Student: The target is an HPt domain-containing protein from Limnothrix rosea IAM M-220: MNLVDFEKLDKLCGGDDKFCQEVFTTFVKVIPTYFNCLQMSLLEENSEDVLVISCQLRASAKRCCVDEVVKQCLILEKQIEANDLKGARETLERIREVLRRIQDEYPPNVSFLLS

The starting design is a 94-residue minibinder: MIREEKKRLIRRFLRMATLFKANAGMRNREELQEFLLIIEEVLEELKKLFPPEDFKFYSEFKEAVRSGSEEDIERAAKILERFYEKFKEKLEEL

Co-folded model of the target and the binder:
């Protein structure tokens, strides 16, 4: 799986398949909230909030071993710190696409790990 | 304009409170405490624009966040839910 490193996720969860499923399902369920919060904060040009929300998304993505989201959040954060709002908008669109692929491949109401 | 500033701060608060609740199951105690401290900063700004009666239990919220114990983080989250509902209603009134 290019988007999610399930071997790493399983290792971090100590081989507890139910716990792994719960953690990842929770992440997928909060994706719309993360994106809406990021989008609204960037539209308001509230750089401080963008950084806070991006950091929160990055931490969740790291726990779920979704390395591309971690990478894009780091890029976004550096762009915001450099006051590169055009770059930040472009990076936000890449984040949208990655998050949408995750939602499409791993719907929150479907088991994708062993029970 | 003061009305628009009130709306902006309420929206900011509701946004952060929503994100906190959505992520609570994925966070350890220290991370929850750190995020609650950020939310406290937003509530301090709201406090400047709204009467003291809208901030019932705010002192208890601040004490619980400072403690950072698992029990007190849960208590702070319950108080946060009360602030969330109050300001959601106020936003609709503005």
């Amino acid at each position: 799986m290019n988007l999610v490193d399930f071997e790493k996720l399983d290792k971090l969860c100590g081989g507890d398949d139910k716990f792994c499923q719960e953690v990842f399902t929770t992440f997928v369920k909060v994706i719309p909230t993360y994106f809406n919060c990021l989008q609204m904060s960037l539209l308001e040009e509230n750089s401080e909030d963008v950084l806070v929300i991006s950091c929160q998304l990055r931490a969740s993505a790291k726990r779920c071993c979704v390395d591309e989201v971690v990478k894009q959040c780091l890029i976004l954060e550096k762009q915001i710190e450099a006051n590169d709002l055009k770059g930040a908008r472009e990076t936000l669109e890449r984040i949208r696409e990655v998050l949408r692929r995750i939602q499409d491949e791993y719907p929150p109401n479907v088991s994708f790990l062993l029970s | 304009m003061i009305r628009e500033e009130k709306k902006r701060l309420i929206r900011r608060f509701l946004r952060m409170a929503t994100l906190f609740k959505a992520n609570a199951g994925m966070r350890n105690r220290e991370e929850l405490q750190e995020f609650l401290l950020i939310i406290e900063e937003v509530l301090e700004e709201l406090k400047k624009l709204f009467p003291p009666e809208d901030f019932k239990f705010y002192s208890e919220f601040k004490e619980a966040v400072r403690s950072g114990s698992e029990e007190d983080i849960e208590r702070a989250a319950k108080i946060l839910e009360r602030f969330y509902e109050k300001f959601k209603e106020k936003l609709e009134e503005l």

How does it sit?

Tutor: Its first two helices and their connecting loop lie against a mostly helical face, from the target's acidic Glu44, Glu48 and Asp49, across Ile53 and Tyr34, to Phe27 and Arg63. All structures and binding effects here are computed, not measured.

Student: The first step pairs M26W with F35Y. Binder Met26 rests on target Thr26, Phe27 and Ser60, and binder Phe35 on Gln56. Is binding diminished?

Tutor: Yes, the prediction is weaker, with no reliable pose. Either larger side chain might crowd the interface. The start remains the baseline, our best design so far.

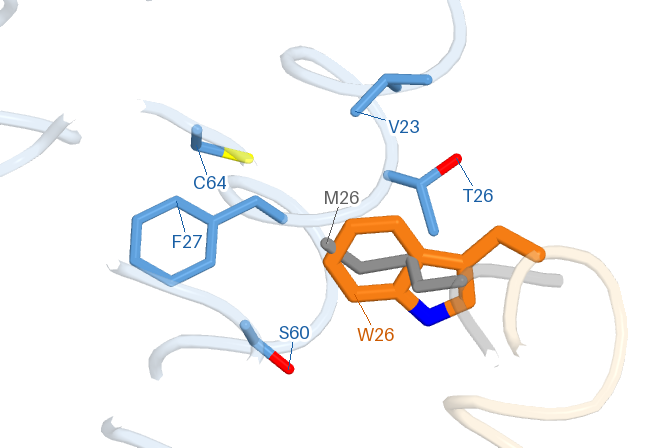
M26W beside target Thr26, Phe27 and Ser60, with old side chains gray, new ones orange and target residues blue. In every panel, a dashed line is a polar contact in that particular model; the text counts only contacts that most of the models share.

Student: Take R15L with E31Q. Binder Arg15 touches Cys37, hydrogen-bonds to Ser41 and forms salt bridges with Glu44 and Asp49, while binder Glu31 pairs with Arg63. Are these likely to hurt?

Tutor: Yes, they likely do, and the pose is uncertain. Both remove a complementary charge, which may explain it.

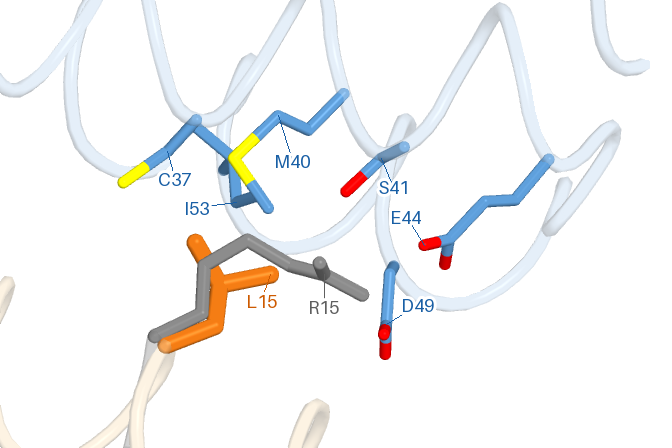
R15L near target Cys37, Ser41, Glu44 and Asp49.

Student: Does R15E with A22K reduce affinity? They replace that same arginine and the binder alanine touching Val30.

Tutor: Yes, predicted affinity falls sharply, with no dependable pose. Glutamate could repel the target's acids, and lysine may fit poorly against valine.

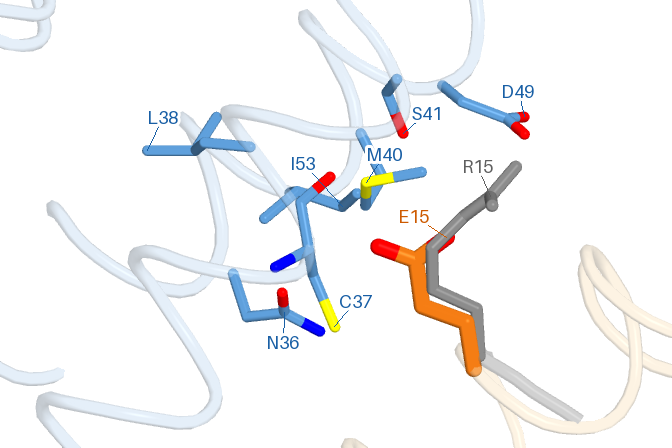
R15E laid onto the earlier pose, near target Cys37, Ser41 and Asp49.

Student: Are R12P and M16V bad news? Binder Arg12 pairs with Glu48 and Asp49, and binder Met16 lies against Asp49, Val52 and Ile53.

Tutor: Yes, very bad news in the prediction, and the placement is unresolved. Proline removes the charge and may disturb the helix, while valine has less reach.

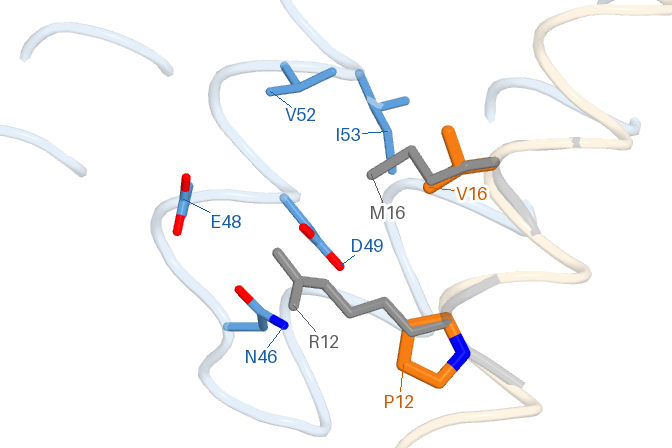
R12P and M16V laid onto the earlier pose, near target Glu48, Asp49, Val52 and Ile53.

Student: Next, M16F changes that methionine alongside R27W. Binder Arg27 hydrogen-bonds to Tyr34, Gln56 and Ser60, close to the positive Arg63. Is binding diminished?

Tutor: No, predicted binding is about the same, so the baseline stays. Phe16 keeps Asp49 and Val52, and Trp27 only grazes the target. Binder Leu19 gains Cys37, while Arg12 loses its Glu48 bridge. Relief from charge repulsion may offset the lost bonds.

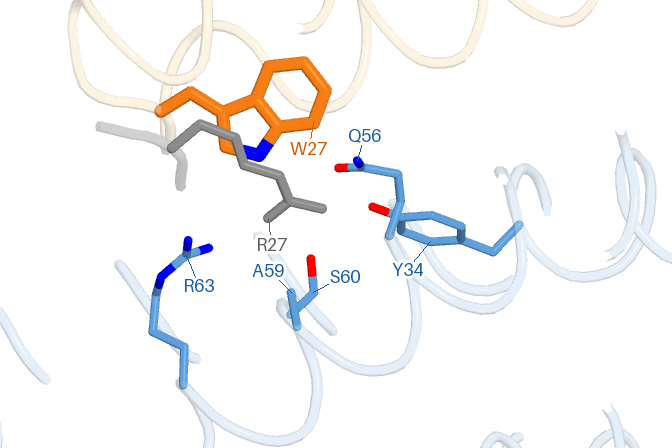
R27W near target Tyr34, Gln56, Ser60 and Arg63.

Student: Would A24M with M26L hurt? Binder Ala24 has no stable contact, and Met26 sits on Thr26, Phe27 and Ser60, its backbone bonded to Arg63.

Tutor: No, they should help greatly, and both enter the baseline. Leu26 packs against Thr26, Phe27 and Tyr34, while Met24 still has no lasting partner. Binder Asn23 gains a hydrogen bond to Gln56, though Met16 loses Ile53. Leucine may fit the aromatic patch better, but neither substitution is tested alone.

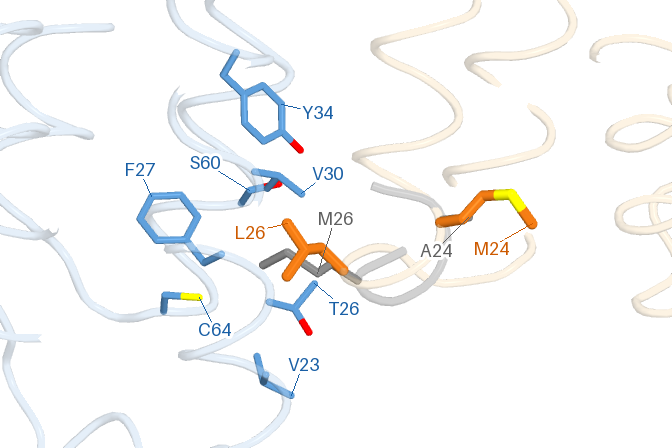
M26L and A24M, with target Thr26, Phe27 and Tyr34.

Student: Does N23I with I38H reduce affinity? Binder Asn23 hydrogen-bonds to Tyr34 and Gln56, and binder Ile38 just brushes Val52.

Tutor: No, predicted affinity rises, and both are kept. Ile23 packs on Tyr34 and Gln56. His38 meets Glu48 and Val52 and hydrogen-bonds to Asp49. Nearby contacts shift, with binder Arg15 gaining Met40 but losing its Asp49 bridge. Nonpolar cover for the tyrosine and a polar partner for the acid could both contribute.

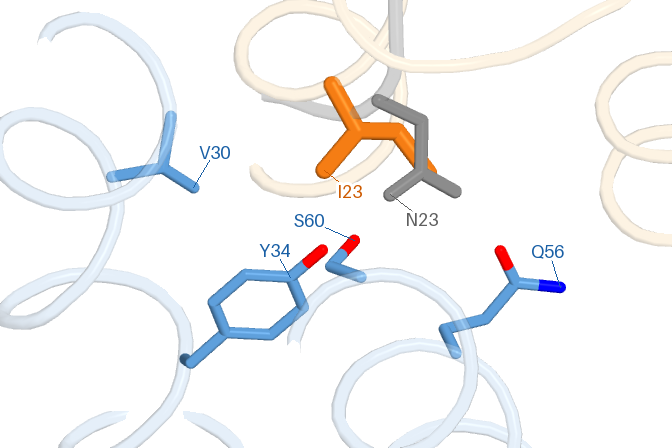
N23I near target Tyr34 and Gln56.

Student: Binder Glu41 sits near the similarly charged Glu48. Is E41K bad news?

Tutor: No, it is neutral in the prediction, so Glu41 stays. Lys41 forms a salt bridge with Glu48, yet brings no clear gain. Perhaps water screens this pair.

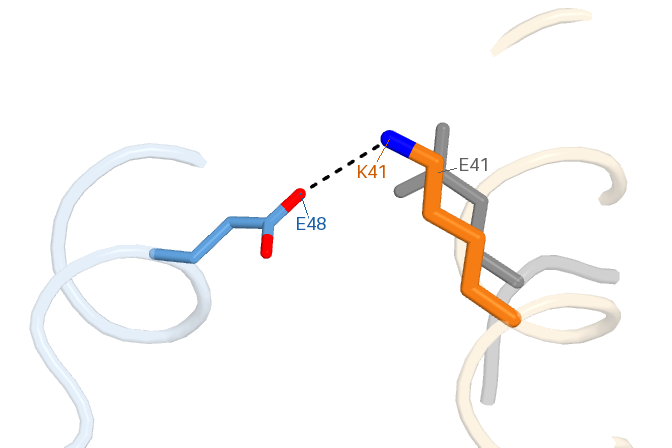
E41K beside target Glu48.

Student: Now L19A with R27T. Binder Leu19 packs on Thr33, Tyr34 and Ile53, and Arg27 bonds to partners including Gln56 and Ser60. Is binding diminished?

Tutor: Yes, in the model it is, so both are dropped. Ala19 reaches only Tyr34 and Cys37, and Thr27 hardly meets Gln56 and Arg63. Lost nonpolar packing is a plausible cause, though either substitution could be responsible.

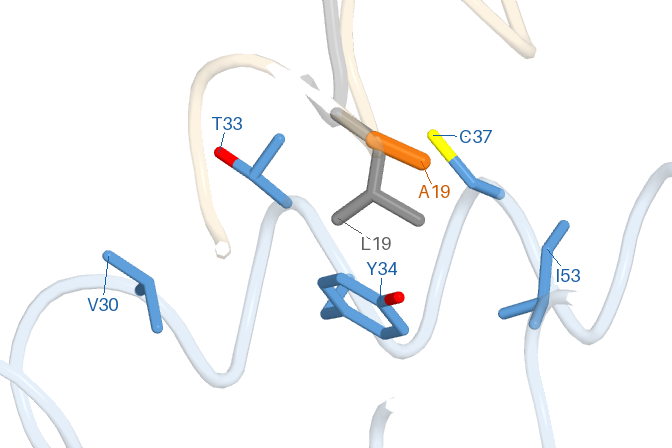
L19A near target Thr33, Tyr34, Cys37 and Ile53.

Student: Binder Phe35 now rests against Val52. Is F35H likely to hurt?

Tutor: Yes, it likely hurts. His35 packs on Gln56 and hydrogen-bonds to it, but leaves Val52, while binder Asn28 gains Arg63. The new bond apparently cannot replace the nonpolar contact.

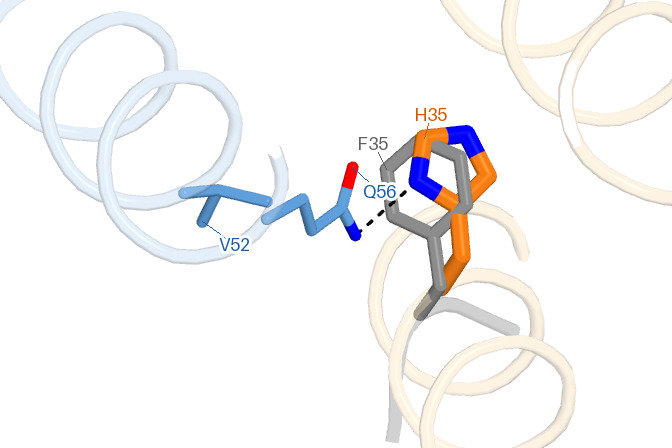
F35H near target Val52 and Gln56.

Student: Does I23V reduce affinity, given that binder Ile23 touches Tyr34 and Gln56?

Tutor: Yes, the computed affinity drops. Val23 keeps Tyr34 but loses Gln56, suggesting that isoleucine's extra carbon helps fill the space.

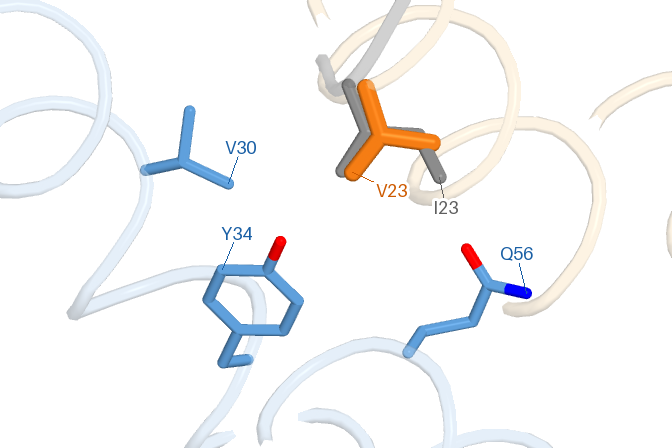
I23V near target Tyr34 and Gln56.

Student: Are L19S and I23D bad news? Both original binder residues pack on Tyr34, with Leu19 also on Thr33 and Ile53, and Ile23 on Gln56.

Tutor: Yes, predicted binding is far worse, and no trustworthy pose emerges. Small polar groups probably cover this patch poorly, and burying aspartate's charge would be costly.

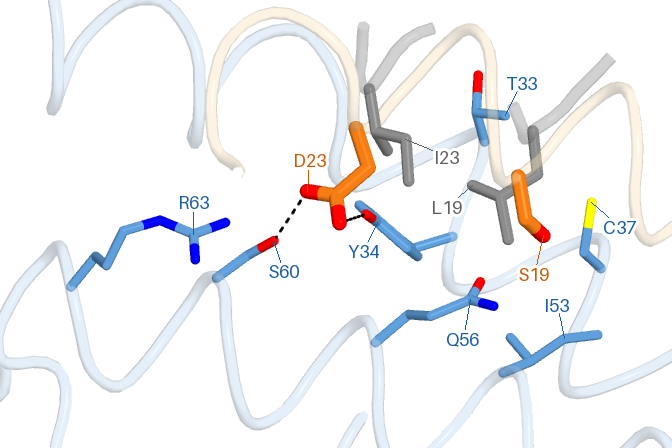
L19S and I23D near target Thr33, Tyr34, Ile53 and Gln56.

Student: Binder Arg12 has salt bridges with Glu48 and Asp49. Is binding diminished with R12Q alone?

Tutor: Yes, predicted binding is greatly diminished. Gln12 still touches Asp49 and hydrogen-bonds to it, but both bridges disappear. That points to the positive charge itself, and fits the earlier proline result.

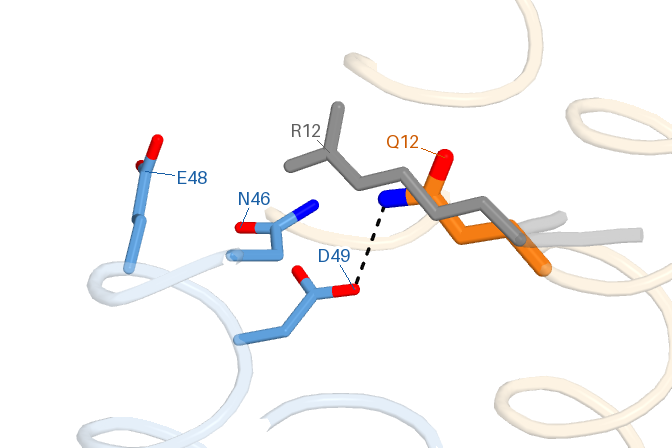
R12Q near target Glu48 and Asp49.

Student: Would R27S hurt? Binder Arg27 has its hydrogen bonds to Tyr34, Gln56 and Ser60, and lies near Arg63.

Tutor: No, it should help, and it joins the baseline. Ser27 makes little contact, but binder Leu26 gains packing on Tyr34 and Ser60, and Glu31 gains a backbone hydrogen bond with Gln56. Shedding bulk and charge may let the loop settle. That suggests L19A caused the earlier loss alongside R27T, although threonine is never tested alone.

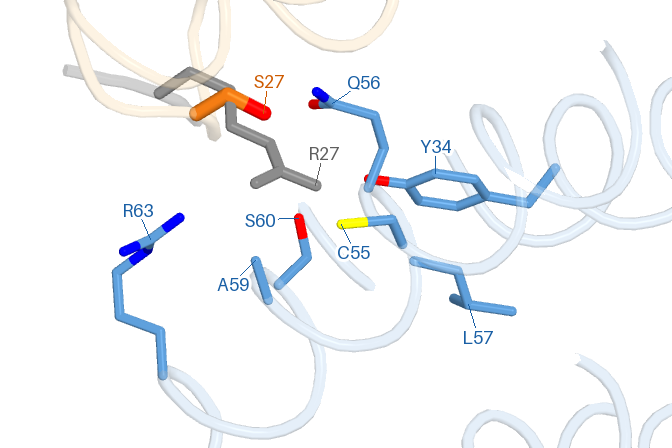
R27S near target Tyr34, Gln56, Ser60 and Arg63.

Student: Binder Asn28 only skims Arg63. Does N28Q reduce affinity?

Tutor: No, predicted affinity stays about level, and Asn28 remains. Gln28 is equally detached, so the longer amide seems to add nothing.

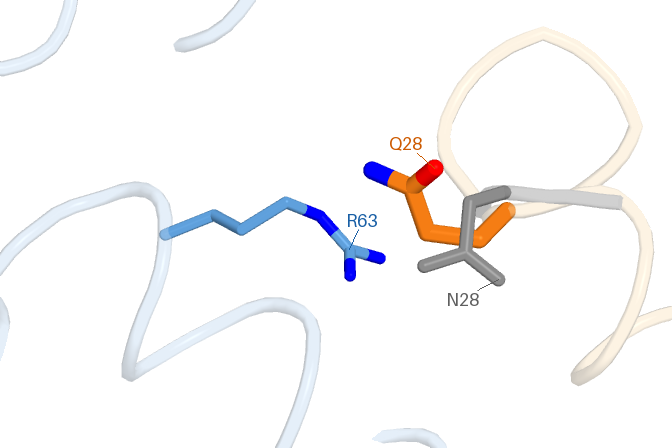
N28Q beside target Arg63.

Student: Binder Phe35 lies against Val52 and Gln56. Is F35K bad news?

Tutor: Yes, the prediction is far worse, so it is discarded. Lys35 holds no stable contact. Binder Leu19 loses Cys37, and Leu26 trades Tyr34 and Ser60 for Val30. The phenyl ring may therefore support packing well beyond its own site.

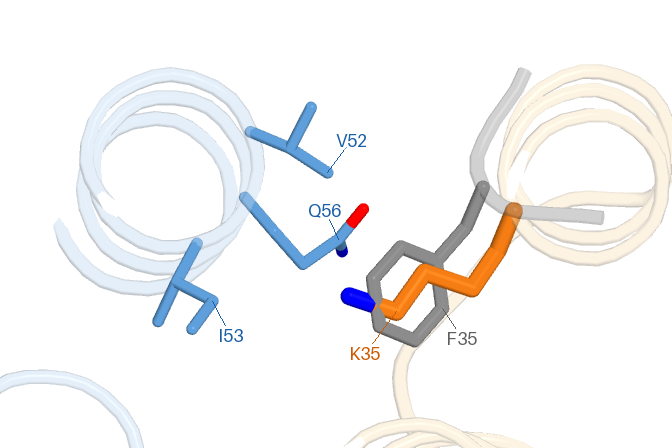
F35K near target Val52 and Gln56.

Student: Which design is best overall?

Tutor: The one carrying N23I, A24M, M26L, R27S and I38H. It has a confidently modelled interface and is predicted to bind far better than the start: MIREEKKRLIRRFLRMATLFKAIMGLSNREELQEFLLHIEEVLEELKKLFPPEDFKFYSEFKEAVRSGSEEDIERAAKILERFYEKFKEKLEEL

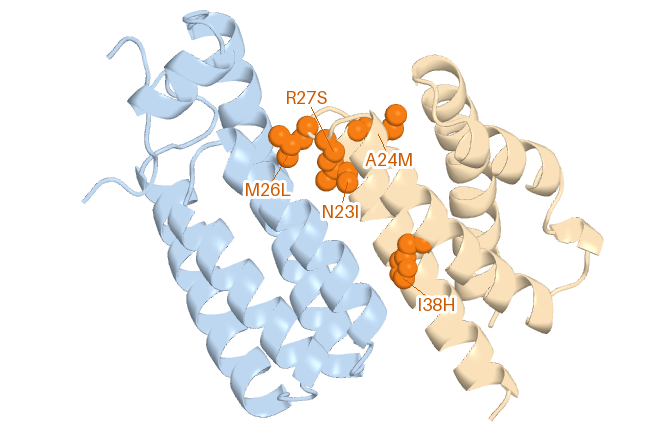
The final complex, with the target pale blue, the binder pale orange and the changed side chains as orange spheres.

Student: What does this target want from a binder?

Tutor: The predictions favor nonpolar packing flanked by complementary charges. Binder Leu19, Ile23 and Leu26 surround target Tyr34, with Leu26 also reaching Phe27. Binder Met16 covers Ile53, Ala22 meets Val30, and Phe35 lies on Val52 and Gln56.

At the acidic end, they favor binder Arg12 facing Asp49, Arg15 facing Glu44, and His38 hydrogen-bonding to Asp49. At the other end, binder Glu31 pairs with Arg63, and a small, neutral serine suits position 27. Support for positions 15, 16, 19, 22, 26, 31 and 38 comes from paired substitutions, so it is less certain.

The predictions argue against removing the charge at binder position 12, shortening Ile23, or putting histidine or lysine at 35, and more tentatively against small or polar residues at 19. The substitutions tried at 28 and 41 make little predicted difference, even when one adds a salt bridge.